User: The target is the bacterial sulfur reduction protein DsrE: MVKVQEPVKESFVILCASGFDHVARAKSALMFAALAAAAEYHTVVYCIQQGVDIMVRGAIQEYEKEHPSKPSLSQRLKEALDEGVEILCCSQTMENKGLTEEDLIEGARVSGAMTLIDITVDAKGVLCF

The starting binder is a nanobody: EVQLVESGGGLVQAGESLRLSCAASGSIVEKYIVGWYRQPPGKQREGVAAITASDETAYAESVKGRFAISKANAKNTVYLQMNSLRPEDTAVYYCKVAREGRDYWGQGTQVTVSS

Where do they meet?

Reply: The site is mostly helical. Numbering each chain sequentially, DsrE offers a nonpolar patch (M31, A34, L35, A38), a loop carrying E40, and a charged stretch including R76, E79, D82 and E83. The binder's framework Y37 and R45 engage target E40, while its CDR loops meet the charged stretch. All structures and binding effects here come from computation, not experiment.

User: Call the best design so far the parent. Binder K31 in CDR1 has a backbone hydrogen bond to target K78, and A98 in CDR3 rests against target E83. Evaluate K31Y with A98H: better binder, worse binder, or equivalent?

Reply: A far worse binder, by prediction. No reliable pose emerges. Histidine may crowd E83, but either replacement could be responsible.

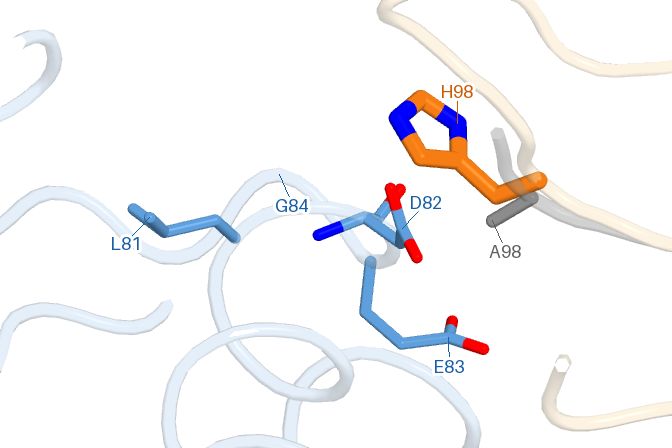
A98H overlaid on the parent's pose near target D82 and E83, with the old side chain gray, the new one orange and target residues blue. Throughout, dashed lines are the polar contacts of just the one model drawn; a bond that most other predictions lack is treated as absent in the text.

User: Binder Y32 in CDR1 lies against target D82, which R99 in CDR3 only grazes. Is Y32L with R99I likely to strengthen binding?

Reply: Yes, likely, and this becomes the parent. Both new side chains make only marginal contact. Binder I33 gains packing against target A34, while K31 loses its hydrogen bond. The loops may settle differently, though neither replacement can be credited alone.

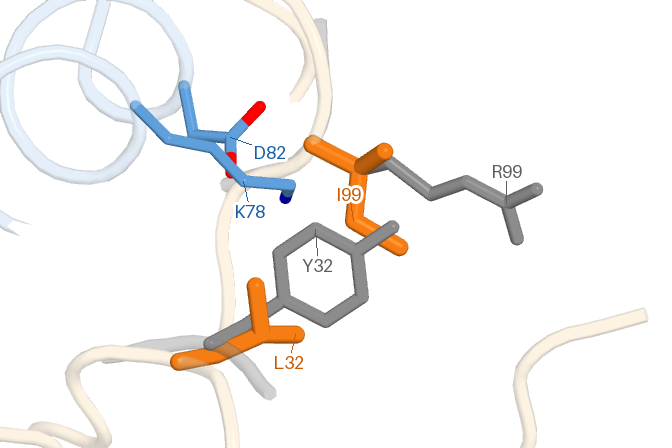
Y32L and R99I beside target K78 and D82.

User: Binder L32 skims target K78 and D82, while E56 in CDR2 contacts target M31 and forms a salt bridge with R76. Say we engineer in L32G and E56I. Gain, loss, or no real change?

Reply: A large predicted loss, with no dependable placement. Isoleucine cannot keep the salt bridge, and glycine may loosen CDR1.

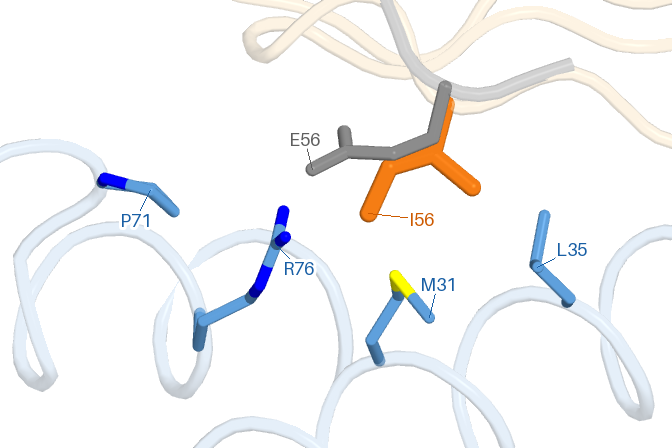
E56I overlaid on the parent's pose near target M31, L35, P71 and R76.

User: Binder I33 in CDR1 sits against target A34, E79 and E83. Is I33P better, worse, or equivalent?

Reply: Far worse in the model, which finds no convincing complex. Proline probably sacrifices packing that spans both parts of the site, and may distort the backbone.

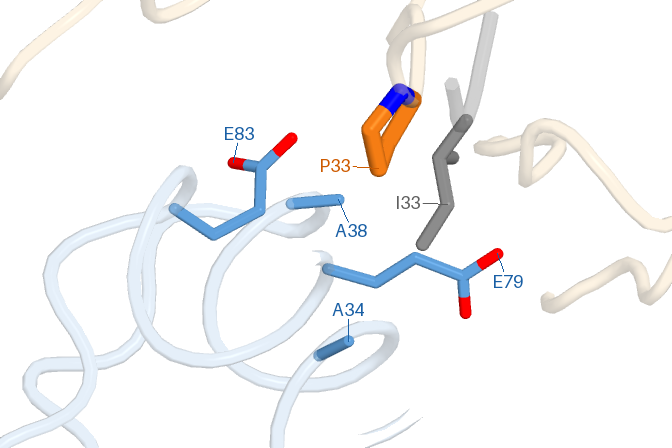
I33P with target A34, A38, E79 and E83.

User: Binder I99 just brushes target D82. Is I99F likely to strengthen binding?

Reply: No, it is predicted to weaken it. Phenylalanine only grazes target K78 and D82, so the larger ring apparently finds no useful packing.

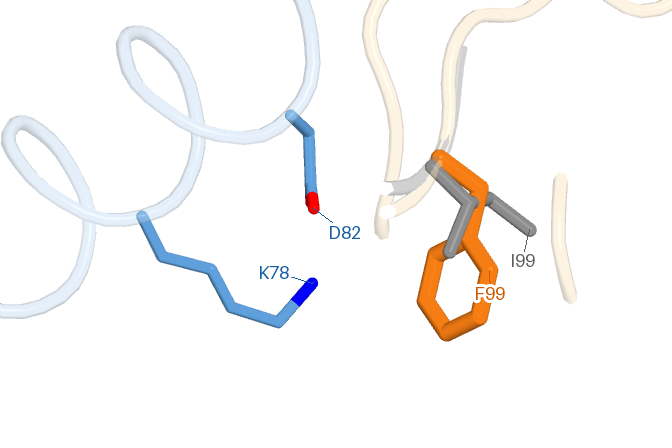
I99F beside target K78 and D82.

User: Binder A53 in CDR2 has a backbone hydrogen bond to target E79. Say we introduce A53S. Gain, loss, or no real change?

Reply: A predicted gain, carried forward. Serine keeps that bond and adds hydrogen bonds to target Q75 and E79, while binder S54 gains one to R76. A small hydroxyl seems well suited to this polar surface.

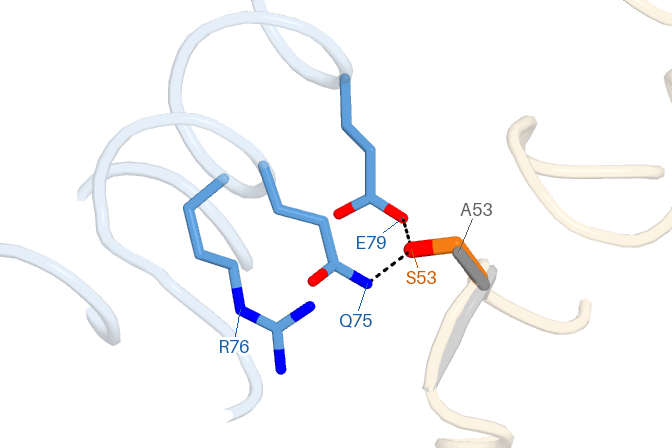
A53S with target Q75, R76 and E79.

User: Binder T52 in CDR2 lightly touches target L35, R76 and E79, and A98 still meets E83. How do you rate T52N with A98M?

Reply: Binding is computed to be far worse, with no trustworthy pose. Methionine may be too large for position 98, but this step does not separate its effect from asparagine's.

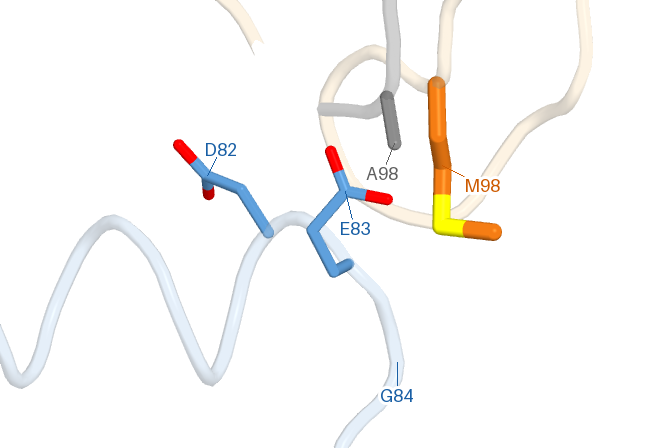
A98M near target D82, E83 and G84.

User: With binder L32 skimming target K78 and D82, and A98 against E83, is L32P plus A98S likely to help?

Reply: No, it probably weakens binding greatly, and the model cannot place the binder reliably. Serine is small, so bulk alone is an unlikely explanation. Its polarity, or proline's constraint on CDR1, could be the cause.

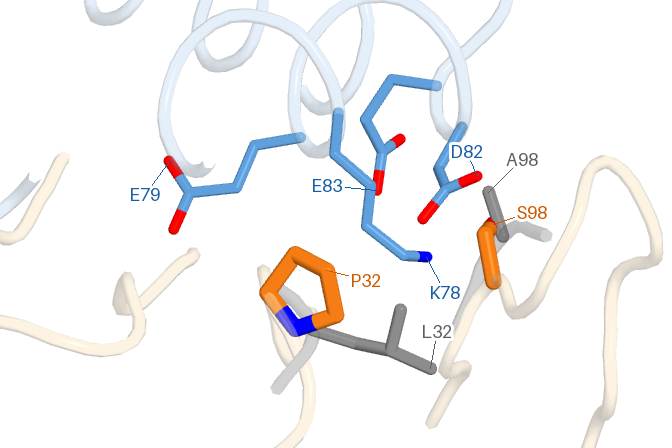
A98S and L32P with target K78, E79, D82 and E83.

User: In CDR2, binder S54 contacts target P71 and hydrogen-bonds to R76, while E56 meets M31 and R76. Say we make S54A and E56D. Gain, loss, or no real change?

Reply: A modelled gain, giving a new parent. A54 keeps the P71 contact but loses the hydrogen bond, and D56 retains both the M31 packing and the salt bridge. The contacts do not explain the improvement.

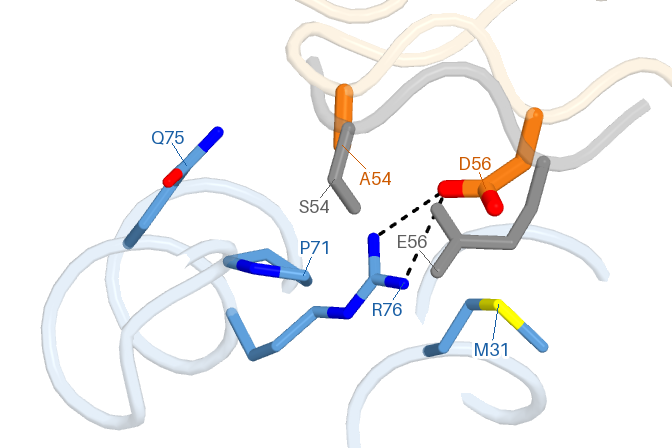
S54A and E56D with target M31, P71, Q75 and R76.

User: Binder S53 hydrogen-bonds to target Q75 and E79, whereas Y104 in CDR3 has no lasting target contact. Evaluate S53N with Y104M.

Reply: A far worse binder is predicted, with no clear pose. Asparagine may not fit serine's bonding geometry, or Y104 may support the loop.

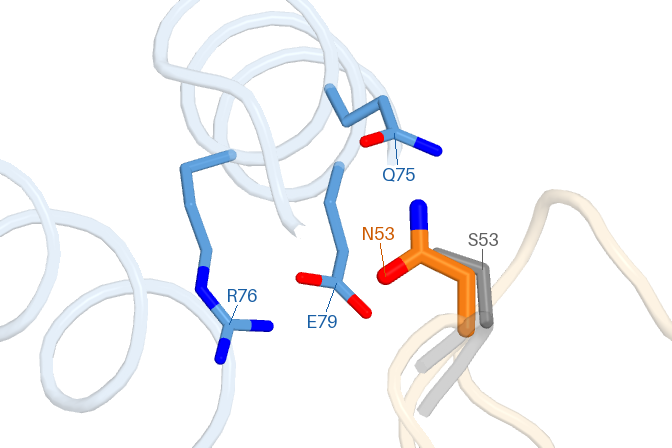
S53N near target Q75, R76 and E79.

User: Binder D56 touches target M31 and pairs with R76, and Y104 still lacks a steady partner. Is D56W with Y104L likely to strengthen binding?

Reply: No, much weaker binding is expected, and the pose is uncertain. Tryptophan removes the charge facing R76 and adds bulk, though losing Y104 may also matter.

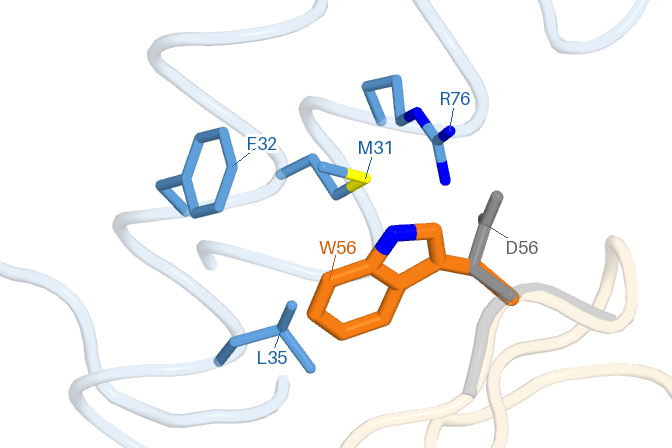
D56W overlaid on the parent's pose near target M31, F32, L35 and R76.

User: Binder D103 in CDR3 makes no steady target contact. Suppose we introduce D103V. Gain, loss, or no real change?

Reply: A predicted loss. Valine finds no steady contact either. Binder K96 gains a hydrogen bond to the backbone of target A38, while Y37 loses its packing against E40, suggesting an indirect shift of the interface.

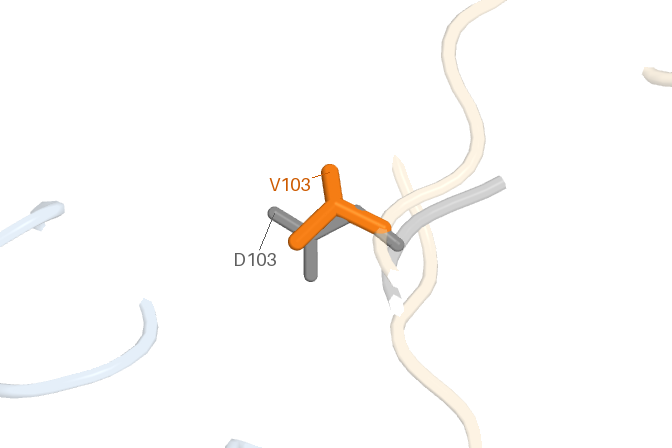
D103V, with no target residue close enough to draw.

User: In CDR3, binder E100 has a backbone hydrogen bond to target D82, which R102 brushes. Evaluate E100R with R102K: better, worse, or equivalent?

Reply: About equivalent by prediction, so the parent stays. Both contacts persist, and binder A58 gains packing against target L35. A bond made through the backbone plausibly tolerates the charge reversal.

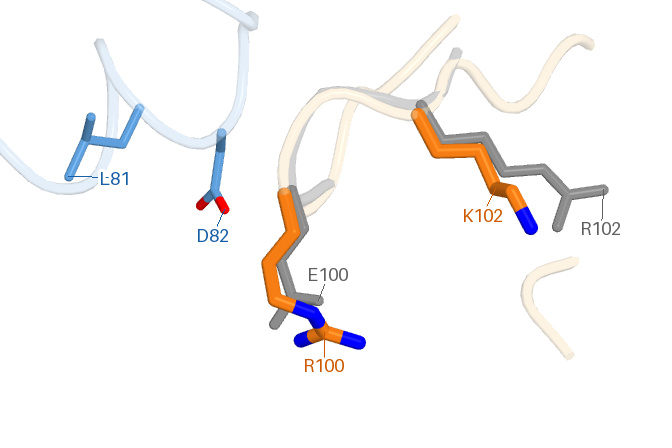
E100R and R102K beside target L81 and D82.

User: Binder T52 grazes target L35, R76 and E79, and S53 bonds to Q75 and E79. Is T52I with S53D likely to help?

Reply: No, predicted binding falls sharply, without a credible pose. Aspartate may be repelled by E79, although isoleucine could contribute too.

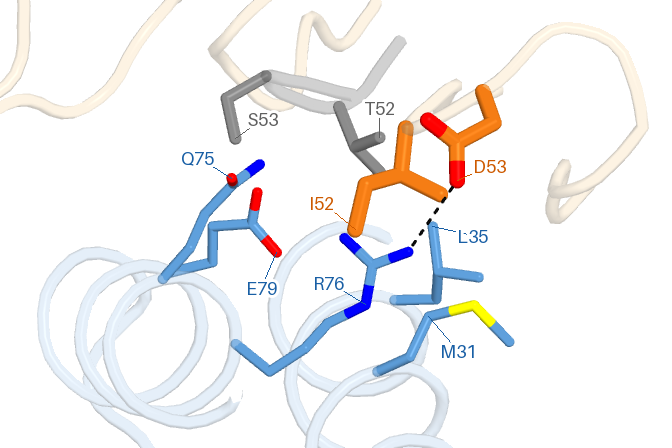
T52I and S53D with target M31, L35, Q75, R76 and E79.

User: Binder K96 in CDR3 forms a salt bridge with target E83. Say we engineer in K96N. Gain, loss, or no real change?

Reply: A large computed loss. The shorter, neutral asparagine holds no steady target contact, which suggests the salt bridge is an important anchor.

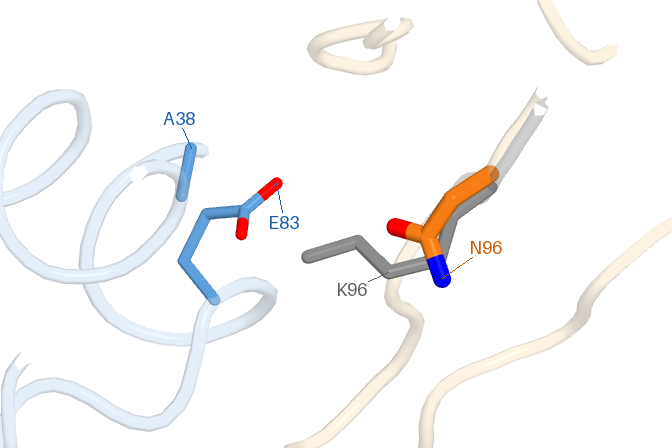
K96N with target A38 and E83.

User: Binder D56 meets target M31 and R76, and R102 skims D82. Is D56Y with R102K better, worse, or equivalent?

Reply: Worse, by prediction. Y56 lies against target M31 and L35 but loses the salt bridge, while K102 still skims D82. The extra nonpolar contact probably does not repay the lost charge pair, though this step does not isolate it.

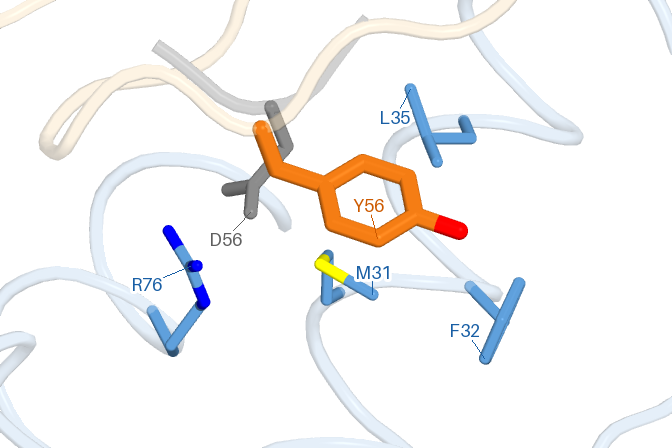
D56Y near target M31, F32, L35 and R76.

User: Which design comes out best overall?

Reply: The one carrying Y32L, A53S, S54A, E56D and R99I, predicted to bind far better than the start and with a confidently modelled interface: EVQLVESGGGLVQAGESLRLSCAASGSIVEKLIVGWYRQPPGKQREGVAAITSADDTAYAESVKGRFAISKANAKNTVYLQMNSLRPEDTAVYYCKVAIEGRDYWGQGTQVTVSS

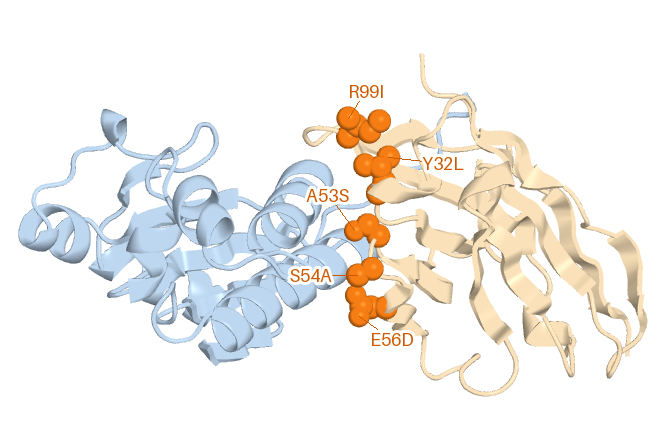
The whole final complex, with the target pale blue, the binder pale orange and side chains that differ from the start as orange spheres.

User: What does this target want from a binder?

Reply: The predictions favor complementary charges: lysine at binder position 96 for target E83, an acid at 56 for target R76, and the retained R45 for target E40. They also favor nonpolar I33 against target A34, E79 and E83, and a small hydroxyl at 53 for target Q75 and E79. Binder A54 and A98 supply compact packing against target P71 and E83. Binder Y37 bonds to the backbone of target A38, and the binder's backbone at 100 and 101 holds target D82.

The predictions argue against proline at 33, phenylalanine at 99, valine at 103 and losing the charge at 96. Replacing A98 or S53, or putting bulky uncharged residues at 56, also looks unfavorable, although that evidence comes only from paired replacements.